Mutating an antibody against a bacterial DUF4926 domain-containing protein

The target, a bacterial DUF4926 domain-containing protein: MDKTLNPYVVVRVLRLVGQADDYDGWGVNQRAPAVGDMGTLLDVLAAPGVADRYVVESSDGNGTTVWLGDFLADELEVVQTA

The starting Fv, with each chain numbered sequentially: VH: QVQLQESGPGLVKPSETLSLTCTVSGFSVSEYQWHWVRQAPGKGLEWLGVISKSGWPRYNTPFTSRLTISVDTSKNQFSLKLSSVTAADTAVYYCARGYGRYFDHWGQGTLVTVSS VL: EIVLTQSPDFQSVTPKEKVTITCRASQSINNNLHWYQQKPDQSPKLLIKHASESVSGIPSRFSGSGSGTDFTLTINSLEAEDAATYYCQQNSFLLYTFGQGTKLEIK

Predicted complex (target, then binder):
């Protein structure tokens, strides 16, 4: 693939290498992400000398954000659902 | 009490880089997300971008190639650089503190004019 | 991109009247809509958060309602100092956008 992940794909949290506060960088979380949670990839962030970060949002049944966090690629798996 | 103060040159020549700094007092810059918002004379508010509590920026789509937002924790400041400016970038520039989904504190604004 | 469209663009109003300003989102944003007041030559000030939640220090004559795509800011008894421009704002997908503004002037 020409890119690791495309925005708006569905992902599942495989593991969390950080602490709960490391995933609340956008200040919107009702709770921390948990392994097994599903979310939508919104963006990929890059900076010199650091690994890419994948911005993922998990929403409840009403569309309200449960959490929005920045993840490493190996913390996530792509779930091909439409 | 949170206070935000924008600073930087009020006049910038076309094609140069607009550079502004927001000095934060009352709280640590690392505890909140911080935004830049601008307002062209007689026009509405335009969101430029945000930097997260962990130092990651996100930019409004038209600015992704020209805008850089960064944080200096040692000075308790965050900053904006907008490259390749034109007269269309003339505006009052505001820094703002994000509290989740809204802006609860605003700087007083600084006018930047882009002119030859 | 989510577009916020306010109505009206401009309104000339009389003190003590009830004033209603609307904001329509191009797609559902649930209750993630916030209202700001900007008086001439001043910074914006938060009035209402999450469509209808009050903000400390804001007069009770300001109220908000709506969800999904249609939102309303109401000023229940306009005072002269309420002459200002009012903006709605949303932040779905970490993209923050403002409506174009509604200017209220005192008649």

All structures and binding outcomes here are computed predictions, and none has been measured.

1. The first variant is heavy Q33S/S52Q/S54L. In the starting design, our initial reference, Q33 hydrogen-bonds to the backbone of target W26, S52 rests against that tryptophan, and S54 grazes target G25. Predicted affinity is lower, and no reliable pose emerges. Larger side chains may crowd this target loop, but the three effects cannot be separated.

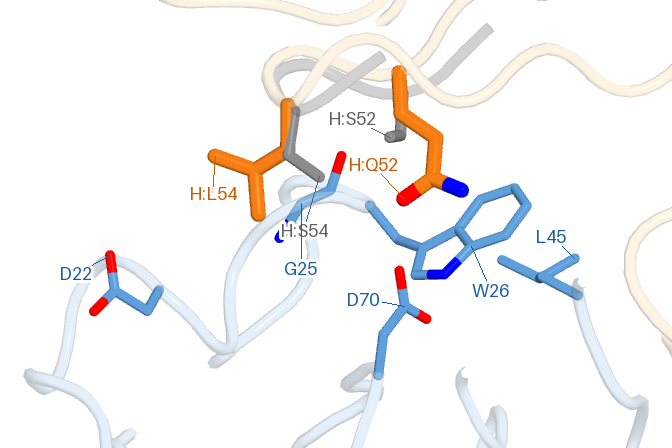
Heavy S52Q/S54L near target G25 and W26, with old side chains gray, new ones orange and target residues blue. These views use one predicted model apiece and draw its polar contacts as dashes; the text counts only contacts that most of the models share.

2. Heavy R58N replaces a CDR-H2 arginine that lies against target D43 and forms a salt bridge with it. The variant comes out behind in the prediction and cannot be placed confidently. Short, neutral asparagine probably supplies neither the charge pairing nor the packing.

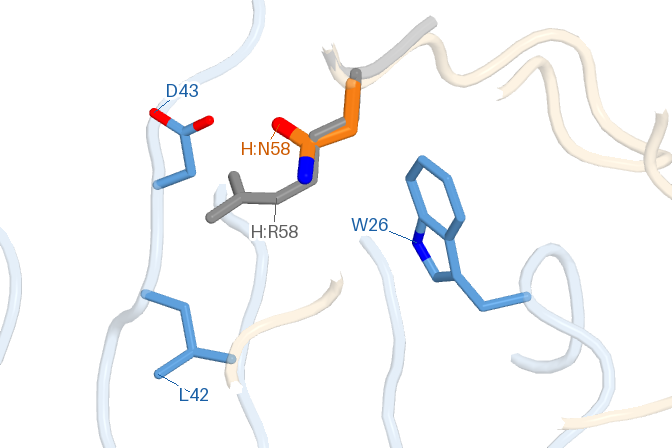
Heavy R58N, laid onto the reference pose, beside target W26, L42 and D43.

3. Heavy S54N/R58W changes that same partner of target D43, along with the serine near target G25. Predicted affinity is about the same, so the reference stays. W58 packs against target W26 and D43, while N54 only brushes the surface. The ring's extra packing may make up for the lost salt bridge.

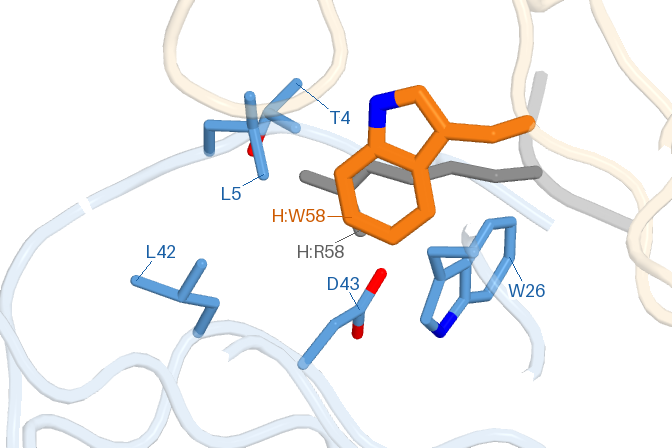
Heavy R58W with target W26, L42 and D43.

4. Heavy W56F shrinks the CDR-H2 aromatic that covers target L45, A46, A47, V50 and R53. It is predicted to be harmless, but is not kept. Phenylalanine reaches all of these except A46, suggesting that a smaller nonpolar ring suffices on this mostly hydrophobic patch.

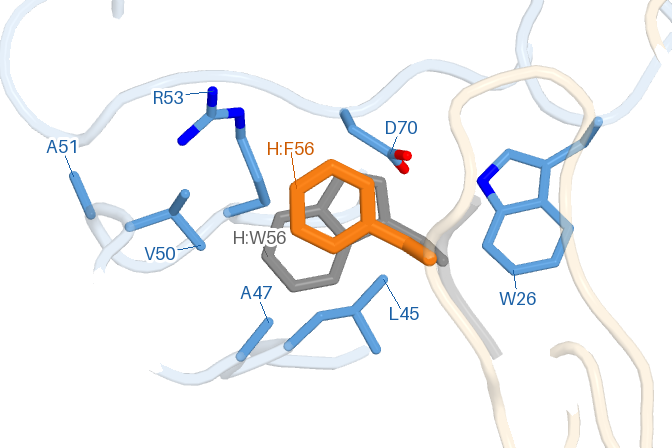
Heavy W56F among target L45, A47, V50 and R53.

5. Light F93S removes a CDR-L3 ring that sits on target L42. Predicted affinity is higher, and this becomes the reference. The serine makes only glancing contact with target Y8 and L42, so new contacts do not explain the gain. Perhaps the bulky ring fits poorly here.

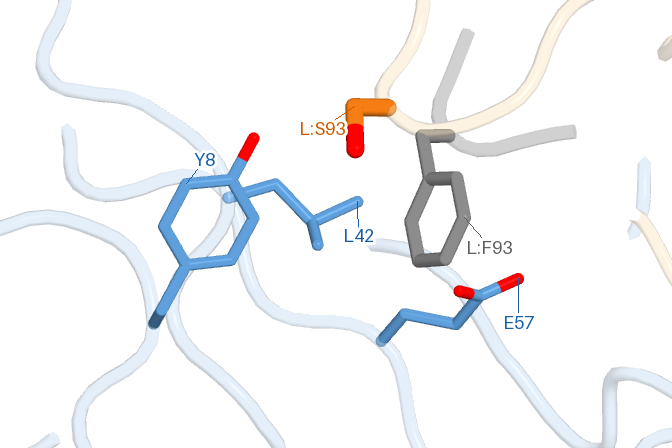
Light F93S near target Y8, L42 and E57.

6. Light N30G/N91L replaces two asparagines: N30 in CDR-L1, which now just skims target G63, and N91 in CDR-L3, which has no stable target contact. The pair comes out ahead in the prediction and is carried forward. G30 makes a backbone-to-backbone hydrogen bond with target N62, and L91 packs against target V28. The pose shifts: heavy W56 and R58 meet target W26, and heavy G100 bonds to the backbone of target G27, while heavy R101 loses polar contacts with target E57 and T65. Glycine's flexibility, leucine's hydrophobic contact or both could be responsible.

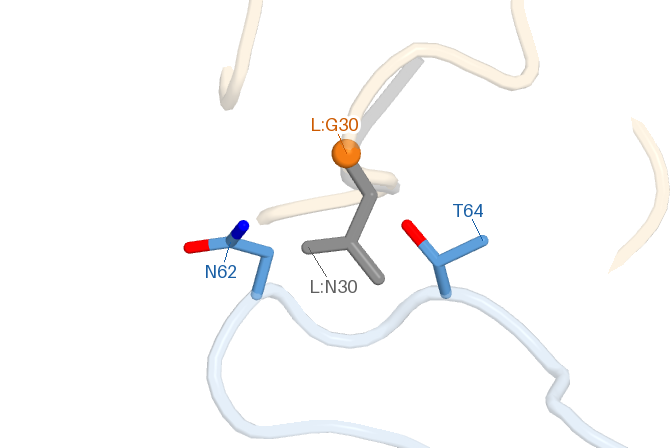
Light N30G near target N62 and T64, with the old binder laid onto the new pose.

7. Heavy G100K is paired with light Y96W. The CDR-H3 glycine bonds to target G27 through its backbone, and the tyrosine grazes target V28. The prediction is essentially unchanged, and neither is kept. K100 retains the backbone bond and adds a hydrogen bond to the backbone of target N29, but light W96 has no steady contact and heavy R101 comes off target V28. Gains and losses may cancel.

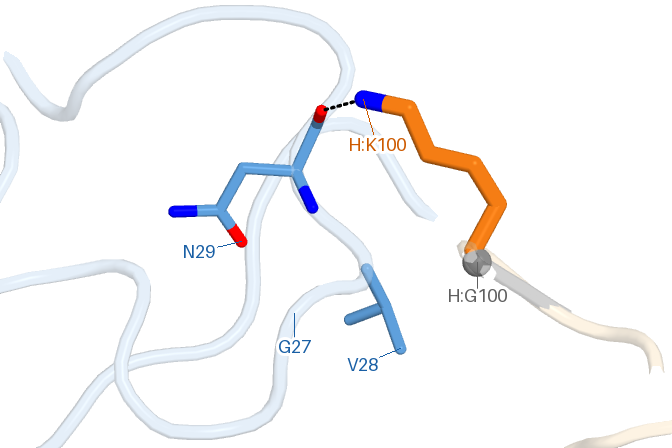
Heavy G100K alongside target G27, V28 and N29.

8. Next is heavy Q33A/K53Q with light G30T. Q33 bonds to and packs against target W26, K53 forms a salt bridge with target D24 and a backbone bond with target G25, and G30 bonds to target N62. Predicted affinity is far lower, with no dependable pose. Losing the charge pair or putting a branched residue in glycine's place could explain it, though neither is tested alone.

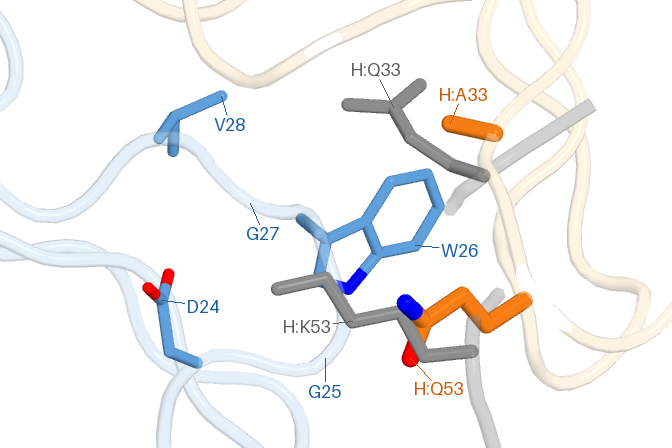
Heavy Q33A/K53Q by target D24, G25 and W26.

9. Heavy G100D comes with light S93E/L94E. In the reference, G100 bonds to target G27, S93 touches target L42 and now hydrogen-bonds to target E57, and L94 lies against target W26 and L68. The combination is predicted to be very harmful, and its pose is uncertain. The new carboxylates are plausibly repelled by an already acidic surface, and one also replaces a hydrophobic contact.

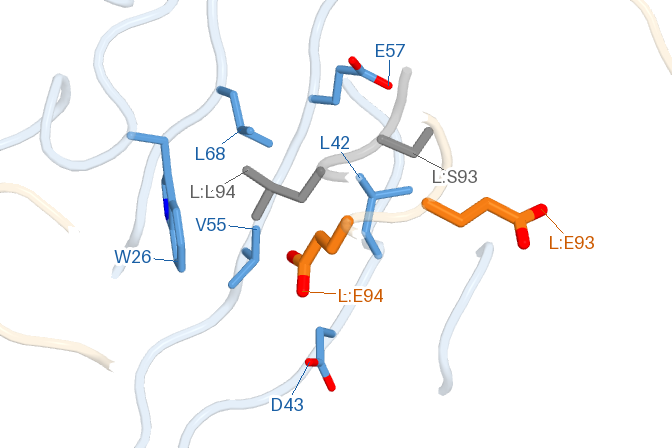
Light S93E/L94E with target W26, L42, D43, E57 and L68.

10. Heavy S52V/W56Y is combined with light S92N. Both heavy residues touch target W26, W56 also covers the target's L45 patch, and S92 brushes target E57. This variant falls far behind in the prediction. In a shifted pose, V52 still meets target W26 and N92 bonds to target Y8, but Y56 keeps only target L45 and A47. CDR-H3 also loses hydrogen bonds to target G27 and V28, which may outweigh the contacts gained elsewhere.

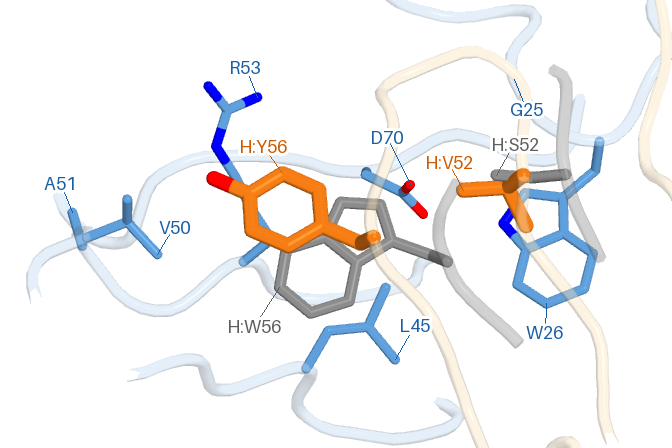
Heavy S52V/W56Y near target G25, W26, L45 and R53.

11. Heavy W56Y alone changes the ring lying on target W26, L45, A46, A47 and R53. Predicted affinity is lower. Tyrosine retains just L45 and R53, and heavy R101 stops packing against target T65. Since phenylalanine is tolerated, albeit on an earlier reference, the polar hydroxyl is a likelier problem than ring size.

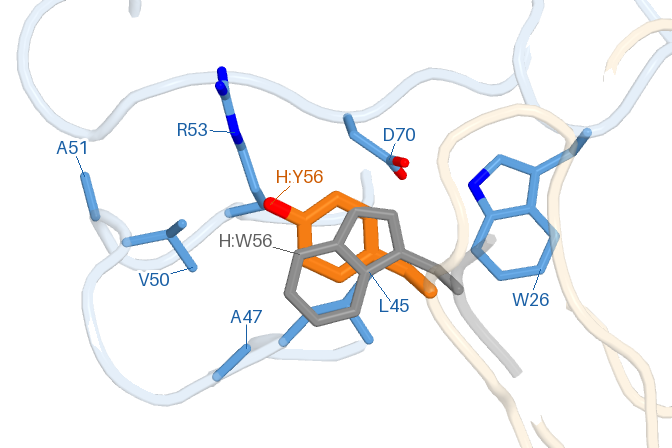
Heavy W56Y among target W26, L45, A47 and R53.

12. Heavy V50S/W56Y with light S28Y repeats that swap while altering heavy V50, which rests on target W26, and light S28, which bonds to the backbone of target N62. It comes out far behind in the prediction, without a trustworthy pose. Stripping hydrophobic cover from target W26 may add to the cost of W56Y.

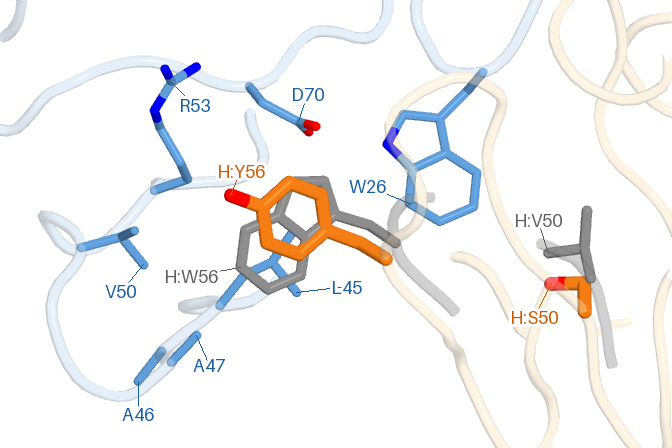
Heavy V50S/W56Y with target W26, L45, A46 and A47.

13. Heavy R101H is paired with light S28Y. The arginine packs against target V28 and T65 and bonds to their backbones, while the serine bonds to target N62. Together they are predicted to be harmful. Y28 keeps its bond and adds packing against target N62 and G63, but H101 retains only the packing on target V28. Heavy V50 also loses target W26, and light S93 loses a bond to target E57. Either mutation could be disturbing the fit.

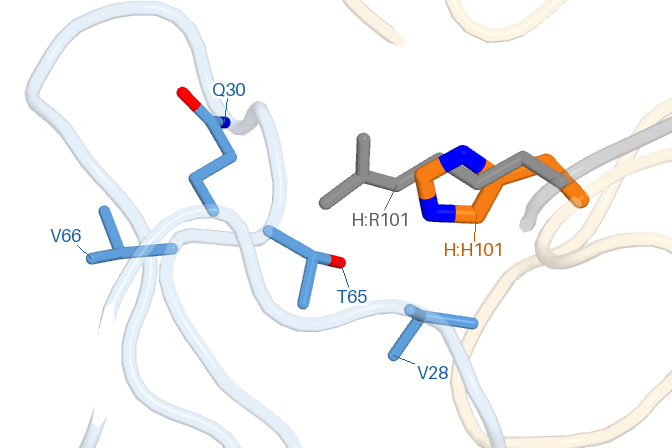
Heavy R101H beside target V28, Q30 and T65.

14. Heavy G100K now appears alone, at the glycine that bonds to target G27. Predicted affinity holds level, and the reference stays. That backbone bond survives, though light S28 loses its bond to target N62. The position seems to work mainly through its backbone, leaving room for lysine.

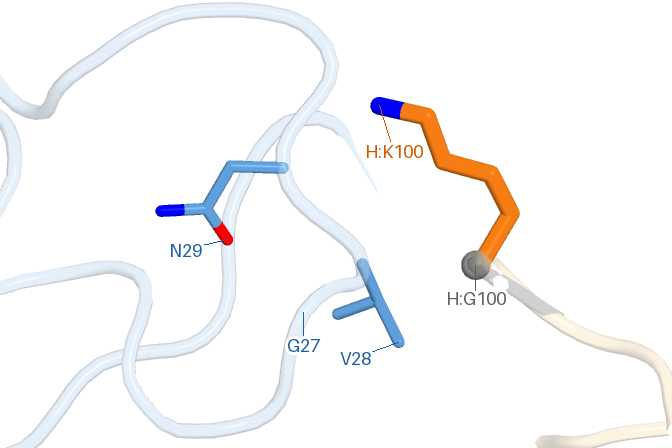
Heavy G100K near target G27, V28 and N29.

15. Heavy Q33A/G100K/R101A changes the glutamine on target W26, the glycine on target G27 and the arginine on target V28 and T65. Predicted affinity is far higher, making this the new reference. A33 still packs against target W26, the backbones of K100 and A101 both bond to target G27, and A101 touches target V28. Target Q30 gains hydrogen bonds from the heavy K100 backbone and light H50, and light N31 bonds to target T64. Smaller side chains may let the backbones settle closer, although no single mutation can be credited.

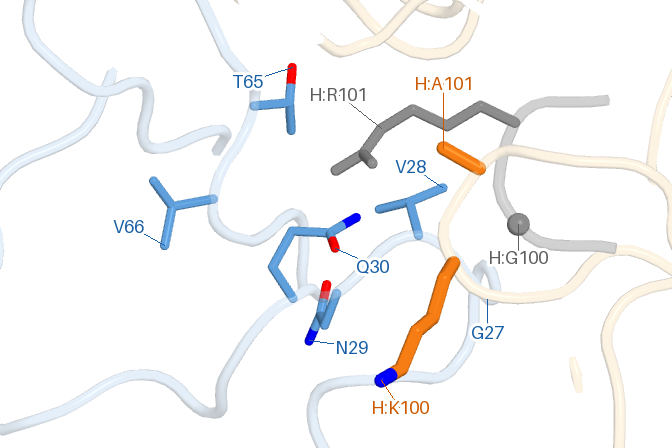
Heavy G100K/R101A with target G27, V28, Q30 and T65.

16. Heavy Y99F/A101Y is joined by light S93A. Y99 skims target G27, A101 engages target G27 and V28, and S93 contacts target L42 and E57. The set is predicted to be very harmful. F99 behaves much as before, but Y101 turns to target Q30 and T65, light H50 loses target Q30, and A93 keeps only target L42. The tyrosine may displace light H50, and losing the bonds to target E57 could add to the damage.

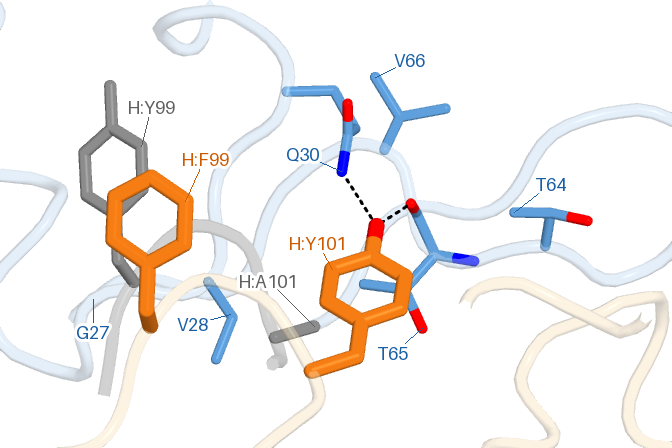
Heavy Y99F/A101Y by target G27, V28, Q30 and T65.

17. Heavy K100H with light H50S alters two partners of target Q30, one of which, K100, also bonds to target G27. The variant comes out behind in the prediction. H100 keeps the G27 bond and reaches the backbone of target N29, but neither new residue holds Q30. Heavy A101 loses its contacts too, and light S93 loses a bond to target E57. Serine is probably too short to replace histidine, though the two mutations are not separated.

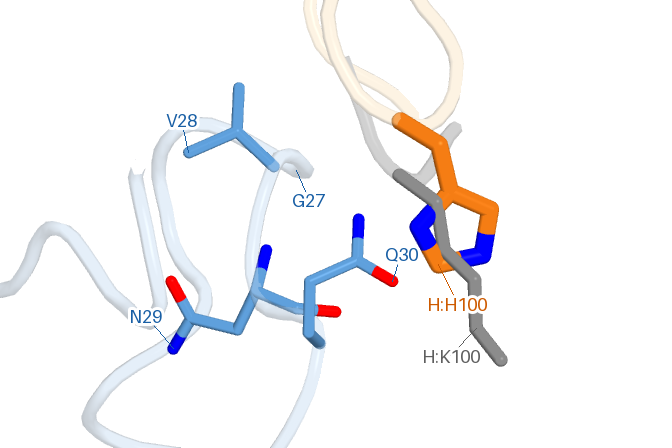
Heavy K100H alongside target G27, N29 and Q30.

The best design is variant 15, with predicted affinity far above the start. It carries heavy Q33A/G100K/R101A and light N30G/N91L/F93S.

Its sequence: VH: QVQLQESGPGLVKPSETLSLTCTVSGFSVSEYAWHWVRQAPGKGLEWLGVISKSGWPRYNTPFTSRLTISVDTSKNQFSLKLSSVTAADTAVYYCARGYKAYFDHWGQGTLVTVSS VL: EIVLTQSPDFQSVTPKEKVTITCRASQSIGNNLHWYQQKPDQSPKLLIKHASESVSGIPSRFSGSGSGTDFTLTINSLEAEDAATYYCQQLSSLLYTFGQGTKLEIK

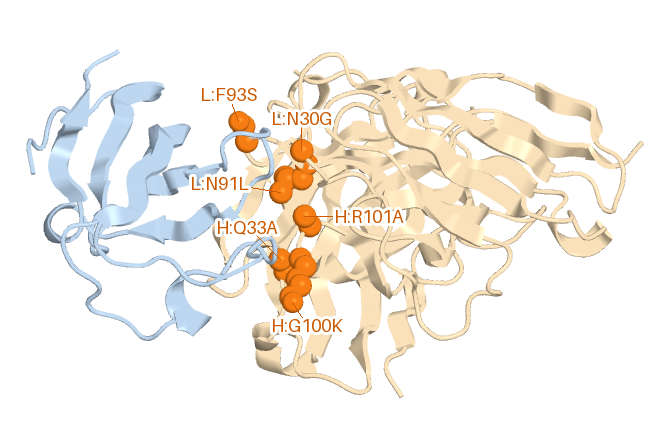
The final complex, with the target pale blue, the binder pale orange and side chains that differ from the start as orange spheres.

The predictions favor a binder that wraps the target loop from D24 to Q30. Target W26 is surrounded by small heavy A33 and S52, hydrophobic heavy V50 and light L94, and large heavy W56 and R58. Heavy 56 does best with tryptophan or phenylalanine over target L45, and positive heavy K53 and R58 pair with target D24 and D43. Heavy 100 and 101 offer their backbones to target G27, with alanine favored at 101, and light L91 covers target V28. Light G30, H50 and S93 supply hydrogen bonds to target N62, Q30 and E57, respectively.

Single mutations argue against tyrosine at heavy 56, asparagine at heavy 58 and phenylalanine at light 93. Less certainly, because the evidence comes from combinations, the predictions disfavor acidic residues at heavy 100 and light 93 and 94, larger side chains at heavy 52, rings at heavy 101, and giving up heavy K53 or light H50.